A tryptophan sits partway along a helix of the flagellar protein FliJ from Dyadobacter, offering a broad aromatic surface to anything that lies against it. Around it runs a strip of hydrophobic and small polar side chains, with arginines toward either end. This helical site is our target, and our binder is a nanobody.

Here is the target sequence: MSNIHLYRQEYIRLLWVHTQQVSSLSAKVTEQRRALKLQQKRRIQSSGMLLGLVKKAFLKFTYISKLRELNQAFELDQAKLISMQQEELRKLKSSWESKYALIGGPLFQAS

And here is the nanobody we start from: DVQLVESGGGLVQPGGSLRLSCAASESIPSNTLMAWYRQGPGEQRELVAVILEDGLTEYADSVKGRFTISRDNAKNMVYLLMSNLRPEDTAVYYCNRDPWGPWGQGTQVTVSS

Predicted complex (target, then binder):
Amino acid sequence: MSNIHLYRQEYIRLLWVHTQQVSSLSAKVTEQRRALKLQQKRRIQSSGMLLGLVKKAFLKFTYISKLRELNQAFELDQAKLISMQQEELRKLKSSWESKYALIGGPLFQAS
Amino acid sequence: DVQLVESGGGLVQPGGSLRLSCAASESIPSNTLMAWYRQGPGEQRELVAVILEDGLTEYADSVKGRFTISRDNAKNMVYLLMSNLRPEDTAVYYCNRDPWGPWGQGTQVTVSS
């Protein structure tokens, strides 16, 4: 079996793991946004029909602030994940290049 | 950018088969991984199968041996042949090349007696 085929099998398995990690992070933030919106709905409902303009503005401001904080945390988590995934891909390529240098064969021969 | 449209879903009995299609609006870039995902009721979207441009594939353990992903690069198509369907395969199925999105509307597959 050629070295390029073995490498490509490990590559697609790593991409599988990376794809699942992205899907999980995306689902987490979607649920967090949904939960925050639901909490805001309940805070407005519990305030009743006599909700004044100042209190409406306060509830809206605090919701927007919480949403901004959540989105900033997500952006940081996304950046960390992308950086980690790029490093894992680099390590995979480097590992195979090192392995085949030790055996005396090039890793990426044109087929 | 490239738009992906899923089709081929429907209602099928357990043990039945369906072939899902994913049509791309323009050529899919070379060395691009294409994937099928599914999302069941109340569940997170999960990866089902992936395929590289050269035809190399990988599958979720739950569908291995029953589902086959394939692609026709000349027609800008990706397919998912689903055989021996079970009620737990009921989901909206999505094709995508970028797991960060955007996502299409998907195609509903319902496996029920």

We number straight along each chain, without an antibody numbering scheme. Every structure and every effect we discuss is computed, coming from a model's assessment of a predicted interface with no measurement behind it.

At the outset, the binder's CDR2 gathers around R8 and I12 of the target. Its framework residues L47 and A60 cover that tryptophan, W16, while L33 in CDR1 meets the target's L15. Farther along, Y37 rests against the target's T19, and CDR3 reaches V22 and a neighboring helix. We compare each mutant with the baseline, meaning the best design so far.

We begin with T57S in CDR2, and predicted affinity is essentially unchanged. The threonine has no consistent contact with the target, and the serine only grazes the target's R8. Removing a methyl group here seems to matter little, so the starting design remains the baseline.

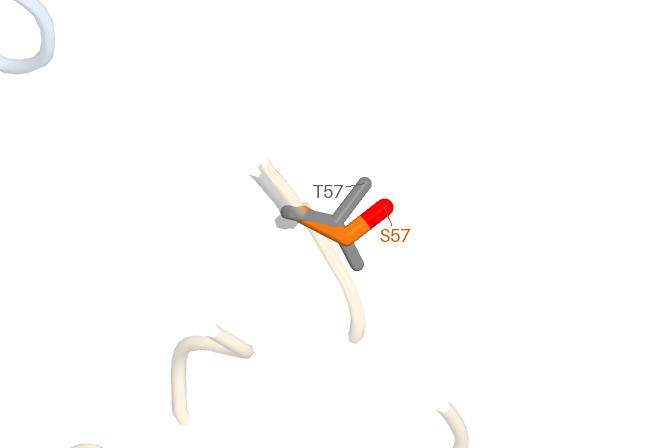
T57S, with the old side chain in gray and the new in orange; target residues, blue in these close-ups, are too distant to appear here. Dashes in these pictures mark polar contacts in a single prediction; the text goes by what most predictions agree on, which may be fewer bonds.

Next come P99G and G101E, together in CDR3, and predicted affinity rises. The proline lay against the target's T19 and V22, whereas the glycine only skims that stretch. At position 101, where glycine offered nothing, glutamate forms a salt bridge with the target's R33. The binder's Y37 also picks up S23, although Q44 leaves the target's A27 and W100 gives up L25 and L81. Both the charge pair and the slimmer loop could help, and we cannot divide the credit. We carry both changes forward.

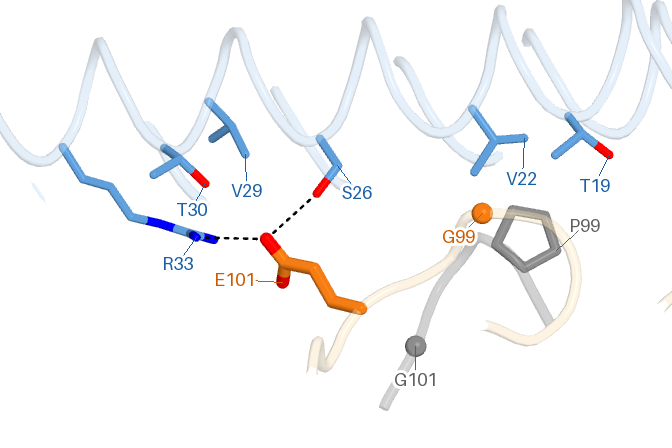
P99G and G101E, with target residues T19, V22, S26, V29, T30 and R33.

Pairing L56D with T57V in CDR2 gives a far poorer predicted binder. The binder's L56 had been lying against the target's R8 and I12, while T57 only brushed I12. Now the model cannot place the nanobody with confidence, so we have no new contacts to read. Aspartate may look like a partner for arginine, but it probably makes a bad cover for isoleucine. With two changes at once, that is only a suspicion.

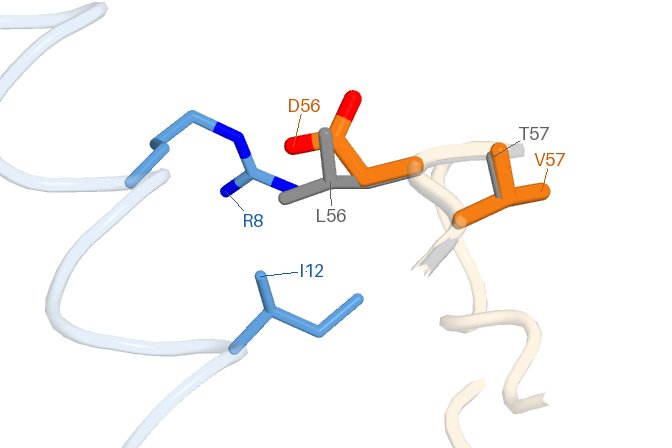
L56D and T57V, laid onto the baseline pose beside target residues R8 and I12.

With W100Y in CDR3, predicted affinity falls. The tryptophan spans the target's V22 on one helix and Q78 and I82 on the other. Tyrosine instead settles against Q85, Q86 and L89, hydrogen bonding to the backbone of Q85, and the whole pose shifts. CDR1 gains contacts with the target's Y11, but the binder's Y37 loses S23 and its L47 loses T19 and Q20. The larger indole ring seems better at holding the nanobody in register, and we keep it.

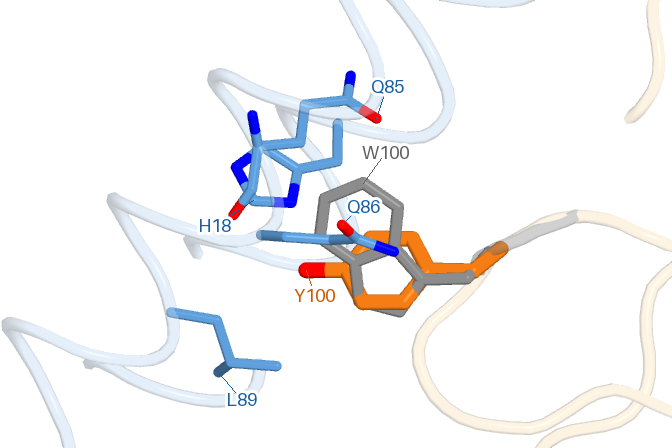
W100Y, with the old binder laid onto the new pose near target residues H18, Q85, Q86 and L89.

The change D98G, also in CDR3, is computed to be favorable. Aspartate and glycine alike have only glancing contact with the target's T19 and V22. The difference appears at the binder's Y37, which now hydrogen bonds to S23 and to the backbone of T19. Removing the side chain plausibly lets this framework tyrosine seat itself against the helix. Notice that a change can act through another residue. This mutant becomes the baseline.

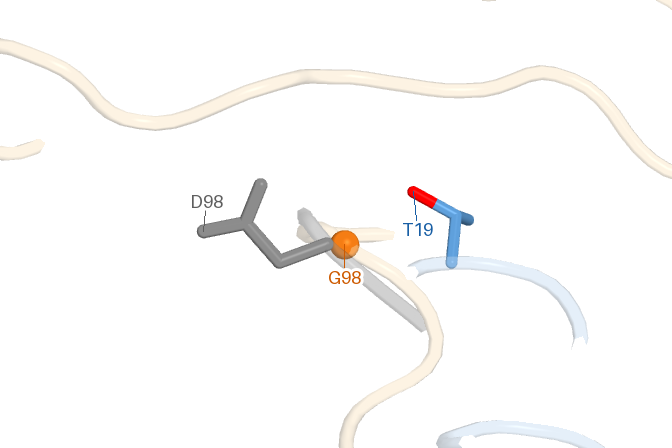
D98G, next to target residue T19.

Now take L56N on its own: predicted affinity falls sharply. In place of the leucine's contacts with the target's R8 and I12, we get no dependable pose at all. Asparagine is close to leucine in size and carries no charge, so the likely problem is its polarity. This spot appears to need a hydrocarbon surface against the isoleucine and the arginine's long stem.

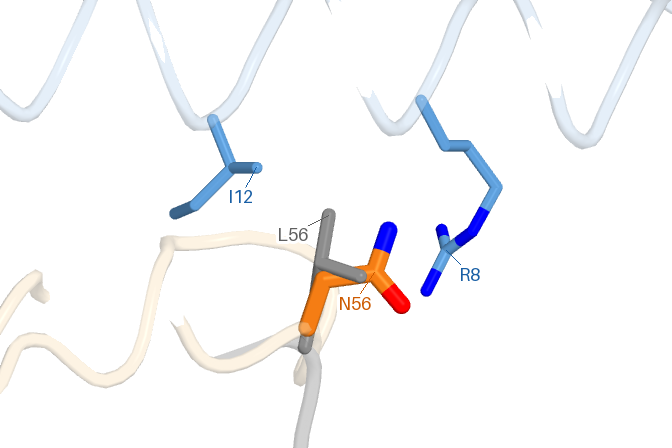
L56N, laid onto the baseline pose with target residues R8 and I12.

Putting the proline back with G99P is computed to be strongly unfavorable. The glycine runs lightly past the target's T19, V22, S23 and S26, and with proline the complex can no longer be placed reliably. The starting design accommodated this very residue, but its neighbors at 98 and 101 were different. In the present loop, proline's ring may be too bulky or too rigid.

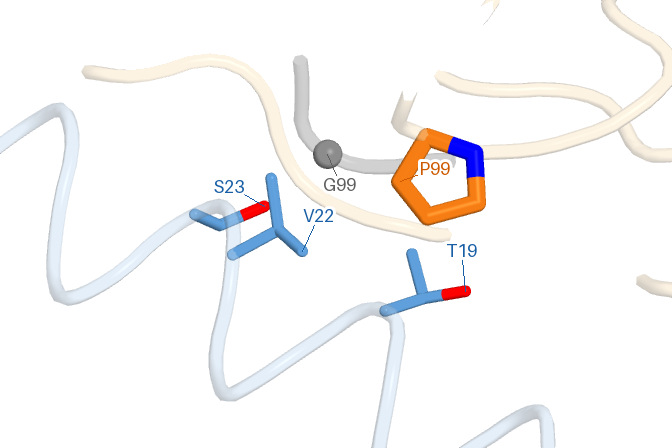
G99P, with target residues T19, V22 and S23.

The mutant combining L56E and G99L is a much poorer predicted binder. It puts a charge where leucine covered the target's I12, and a bulky side chain where glycine passed close to T19 and V22. No trustworthy pose emerges. Either change could be responsible, since both positions have already proved sensitive alone.

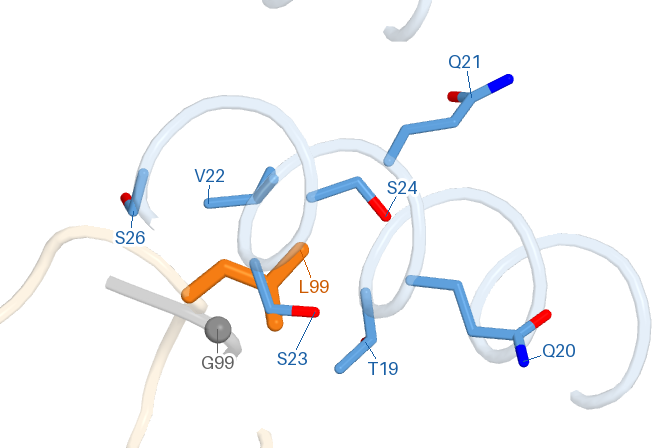
G99L, laid onto the baseline pose along the target stretch from T19 to S26.

We turn to G55D and E58K in CDR2, which yield a better predicted binder. The glycine had no regular partner, and the new aspartate forms a salt bridge with the target's R8. The binder's E53 joins in, while D54 lets go of that arginine and L52 slips off L15. At position 58, glutamate had a salt bridge with the target's R13. Lysine gives that up, yet lies against I12, R13 and W16, presumably using its long hydrocarbon stem. So the bridge to R13 is dispensable in this setting, though we cannot say which change supplies the gain. Both enter the baseline.

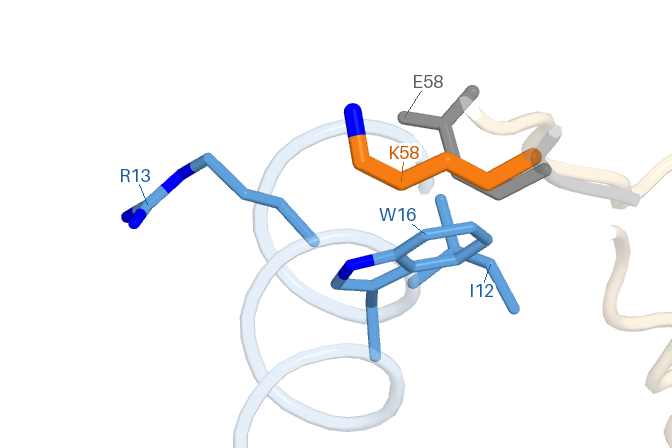
E58K, with target residues I12, R13 and W16.

For L33M in CDR1 together with G98W in CDR3, predicted affinity falls a long way. Methionine keeps the leucine's contacts with the target's L15 and T19, and tryptophan, for all its size, still only grazes T19 and V22. Meanwhile the binder's Y37 loses its hydrogen bonds to T19 and S23. Those bonds arrived with glycine at 98, so bulk there may be displacing the tyrosine, though the methionine could contribute.

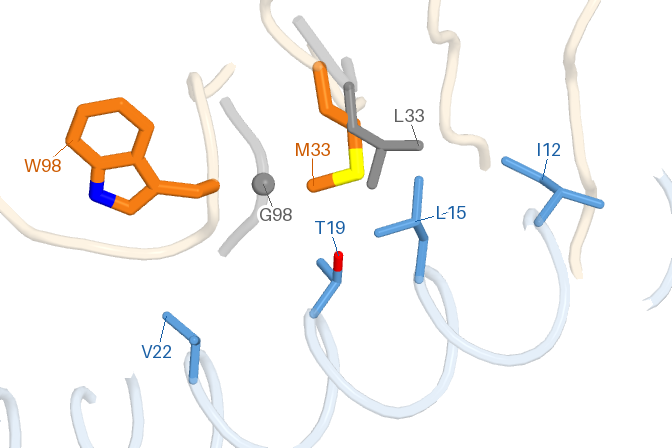
L33M and G98W, with target residues I12, L15, T19 and V22.

Restoring the original pair with G99P and E101G is computed to be highly unfavorable. Proline presses against the target's H18, T19 and V22, while position 101 loses both S26 and the salt bridge with R33. The pose shifts, bringing the binder's Q44 against S26 and A27 and taking away the hydrogen bonds of Y37. More contact at 99 apparently does not make up for what is lost around it.

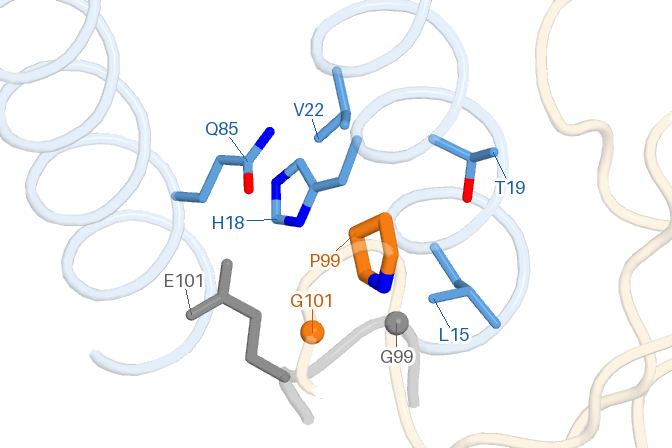
G99P and E101G, with the old binder laid onto the new pose near target residues L15, H18, T19, V22 and Q85.

The CDR1 change T32V leaves predicted affinity about where it was. Neither side chain makes lasting contact with the target, so trading a hydroxyl for a methyl has little to act on. The baseline stands.

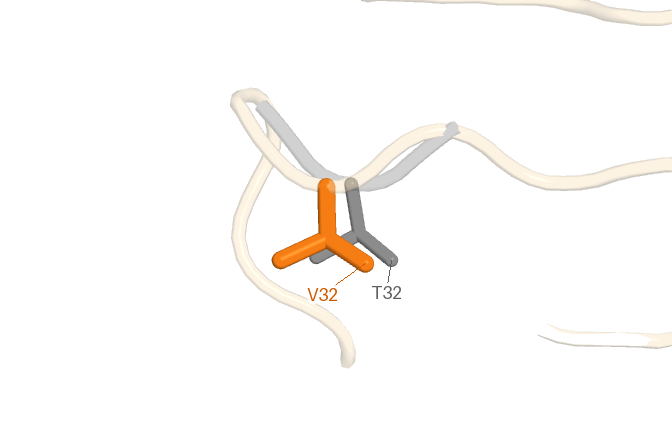
T32V, with no target residue near enough to be drawn.

When L56Y and G99A come together, predicted affinity falls steeply. An aromatic ring replaces the leucine at the target's R8 and I12, a methyl group is added near T19 and V22, and the model finds no convincing placement. It is tempting to conclude that even alanine is too large at 99, but the tyrosine could equally be the cause.

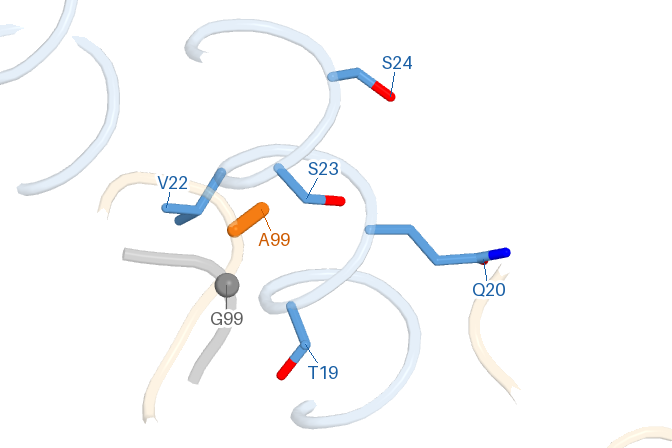
G99A, laid onto the baseline pose with target residues T19, Q20, V22, S23 and S24.

The pair E53D and Y59H, both in CDR2, is computed to be roughly neutral. The shorter acid still forms a salt bridge with the target's R8, and histidine brushes W16 just as tyrosine did. With the contacts preserved and nothing gained, we keep the baseline.

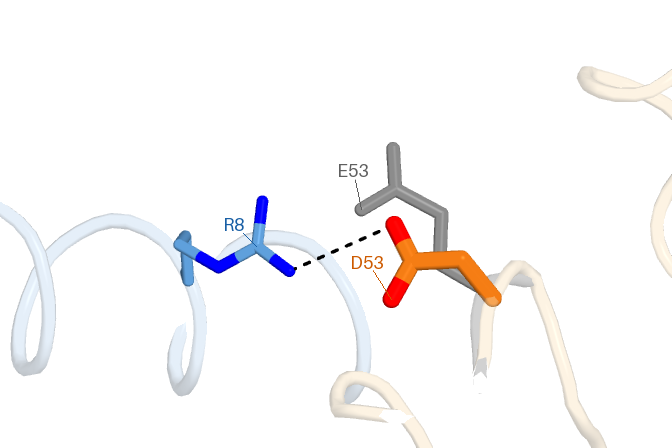
E53D, beside target residue R8.

A lone L33F in CDR1 makes a far poorer predicted binder. Phenylalanine touches the same target residues as leucine, L15 and T19, but at a distance the binder's E101 loses S26 and its W103 loses S23. Perhaps the rigid ring props the nanobody away from the helix. These modest contact losses do not fully explain so large a drop.

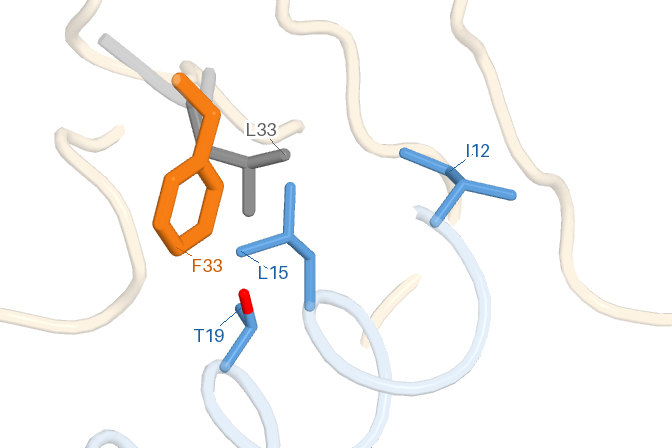
L33F, with target residues I12, L15 and T19.

With G99V and E101Q in CDR3, predicted affinity falls heavily. Valine sits against the target's T19 and V22, while the uncharged glutamine holds neither R33 nor S26. The pose moves, and the binder's Y37 again loses its hydrogen bonds. This resembles the proline and glycine mutant, and here too we cannot separate added bulk from lost charge.

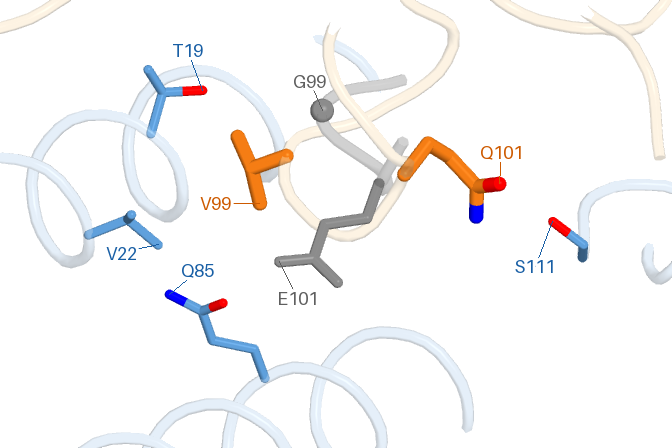
G99V and E101Q, with the old binder laid onto the new pose near target residues T19, V22, Q85 and S111.

Reversing a CDR2 charge with E53R makes little difference to predicted affinity. The salt bridge with the target's R8 disappears, and the arginine lightly touches F108, A110 and S111 in the target's tail. The binder's D55 is still available to R8, which may be why the acid at 53 is expendable. The baseline is unchanged.

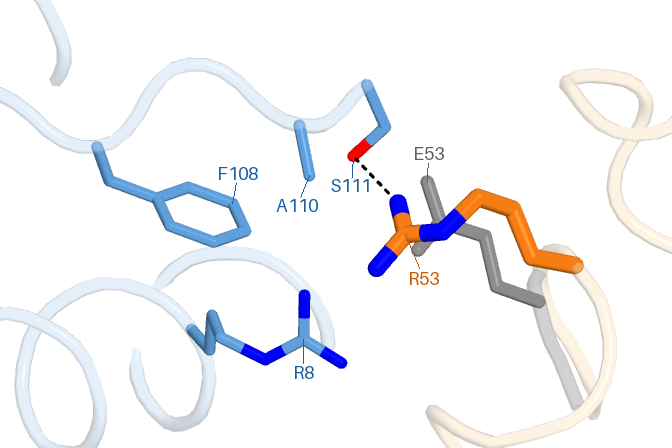
E53R, with target residues R8, F108, A110 and S111.

Making L52I and L56I in CDR2 gives a comparable predicted binder. The binder's I52 keeps the target's Y11 and adds L15, and I56 covers R8 and I12 as leucine did. The salt bridge from E53 is lost, again without evident cost. Position 56 can apparently accept another branched hydrocarbon of the same size, but we have no gain to carry forward.

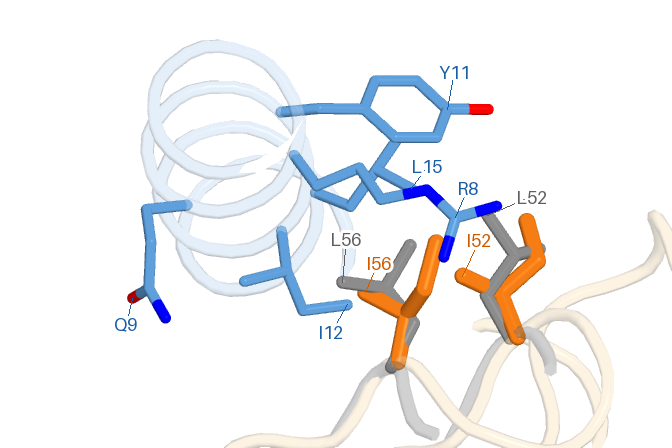
L52I and L56I, with target residues R8, Q9, Y11, I12 and L15.

The combination of L56P and G98S is computed to be very unfavorable. Proline still meets the target's R8 and I12, and serine skims T19 and V22 as glycine did. Elsewhere, the binder's Y37 loses its hydrogen bond to the T19 backbone, K58 leaves I12, and E101 leaves S26. Proline may distort CDR2, serine may crowd the region around Y37, or both.

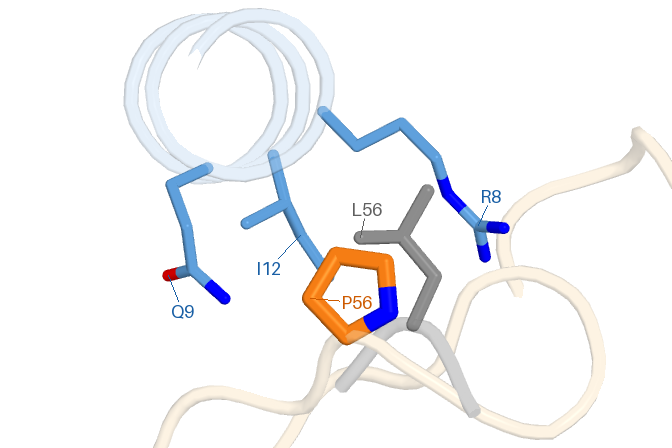
L56P, with target residues R8, Q9 and I12.

Our best design is therefore the baseline carrying G55D, E58K, D98G, P99G and G101E. It is a far better predicted binder than the starting nanobody, although confidence in its modelled interface is only moderate.

Here is its sequence: DVQLVESGGGLVQPGGSLRLSCAASESIPSNTLMAWYRQGPGEQRELVAVILEDDLTKYADSVKGRFTISRDNAKNMVYLLMSNLRPEDTAVYYCNRGGWEPWGQGTQVTVSS

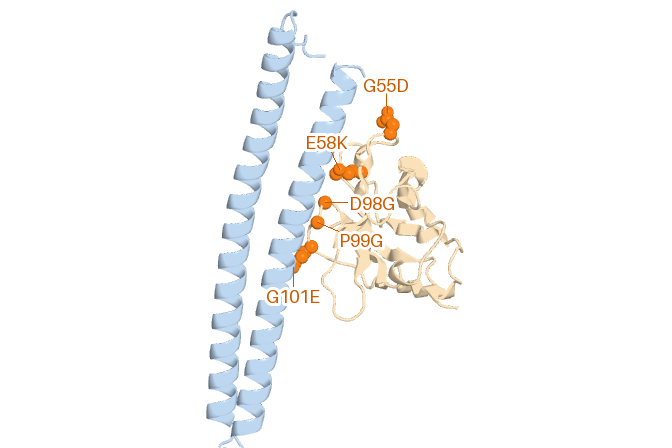
The whole final complex, with the target in pale blue, the binder in pale orange, and side chains that differ from the start as orange spheres.

So what does this target want? The predictions favor a binder that lies close along the helix, covering its hydrophobic middle and offering acids to the arginines at either end. That means leucine or isoleucine at binder position 56 against I12 and R8, leucine at 33 against L15, and tryptophan at 100 spanning V22, Q78 and I82. The binder's L47, V50, K58 and A60 surround W16, and its Y37 hydrogen bonds to T19 and S23. Glycines at 98 and 99 seem to permit that close approach. The binder's D55 faces R8 and its E101 faces R33, though neither acid is tested alone.

Binder positions 32, 53, 57 and 59 tolerate the changes tried. The predictions argue against a polar side chain at 56, phenylalanine at 33, tyrosine at 100 and proline at 99 in this loop. Less certainly, because those changes come in pairs, they also argue against other side chains at 98 or 99 and against giving up the charge at 101.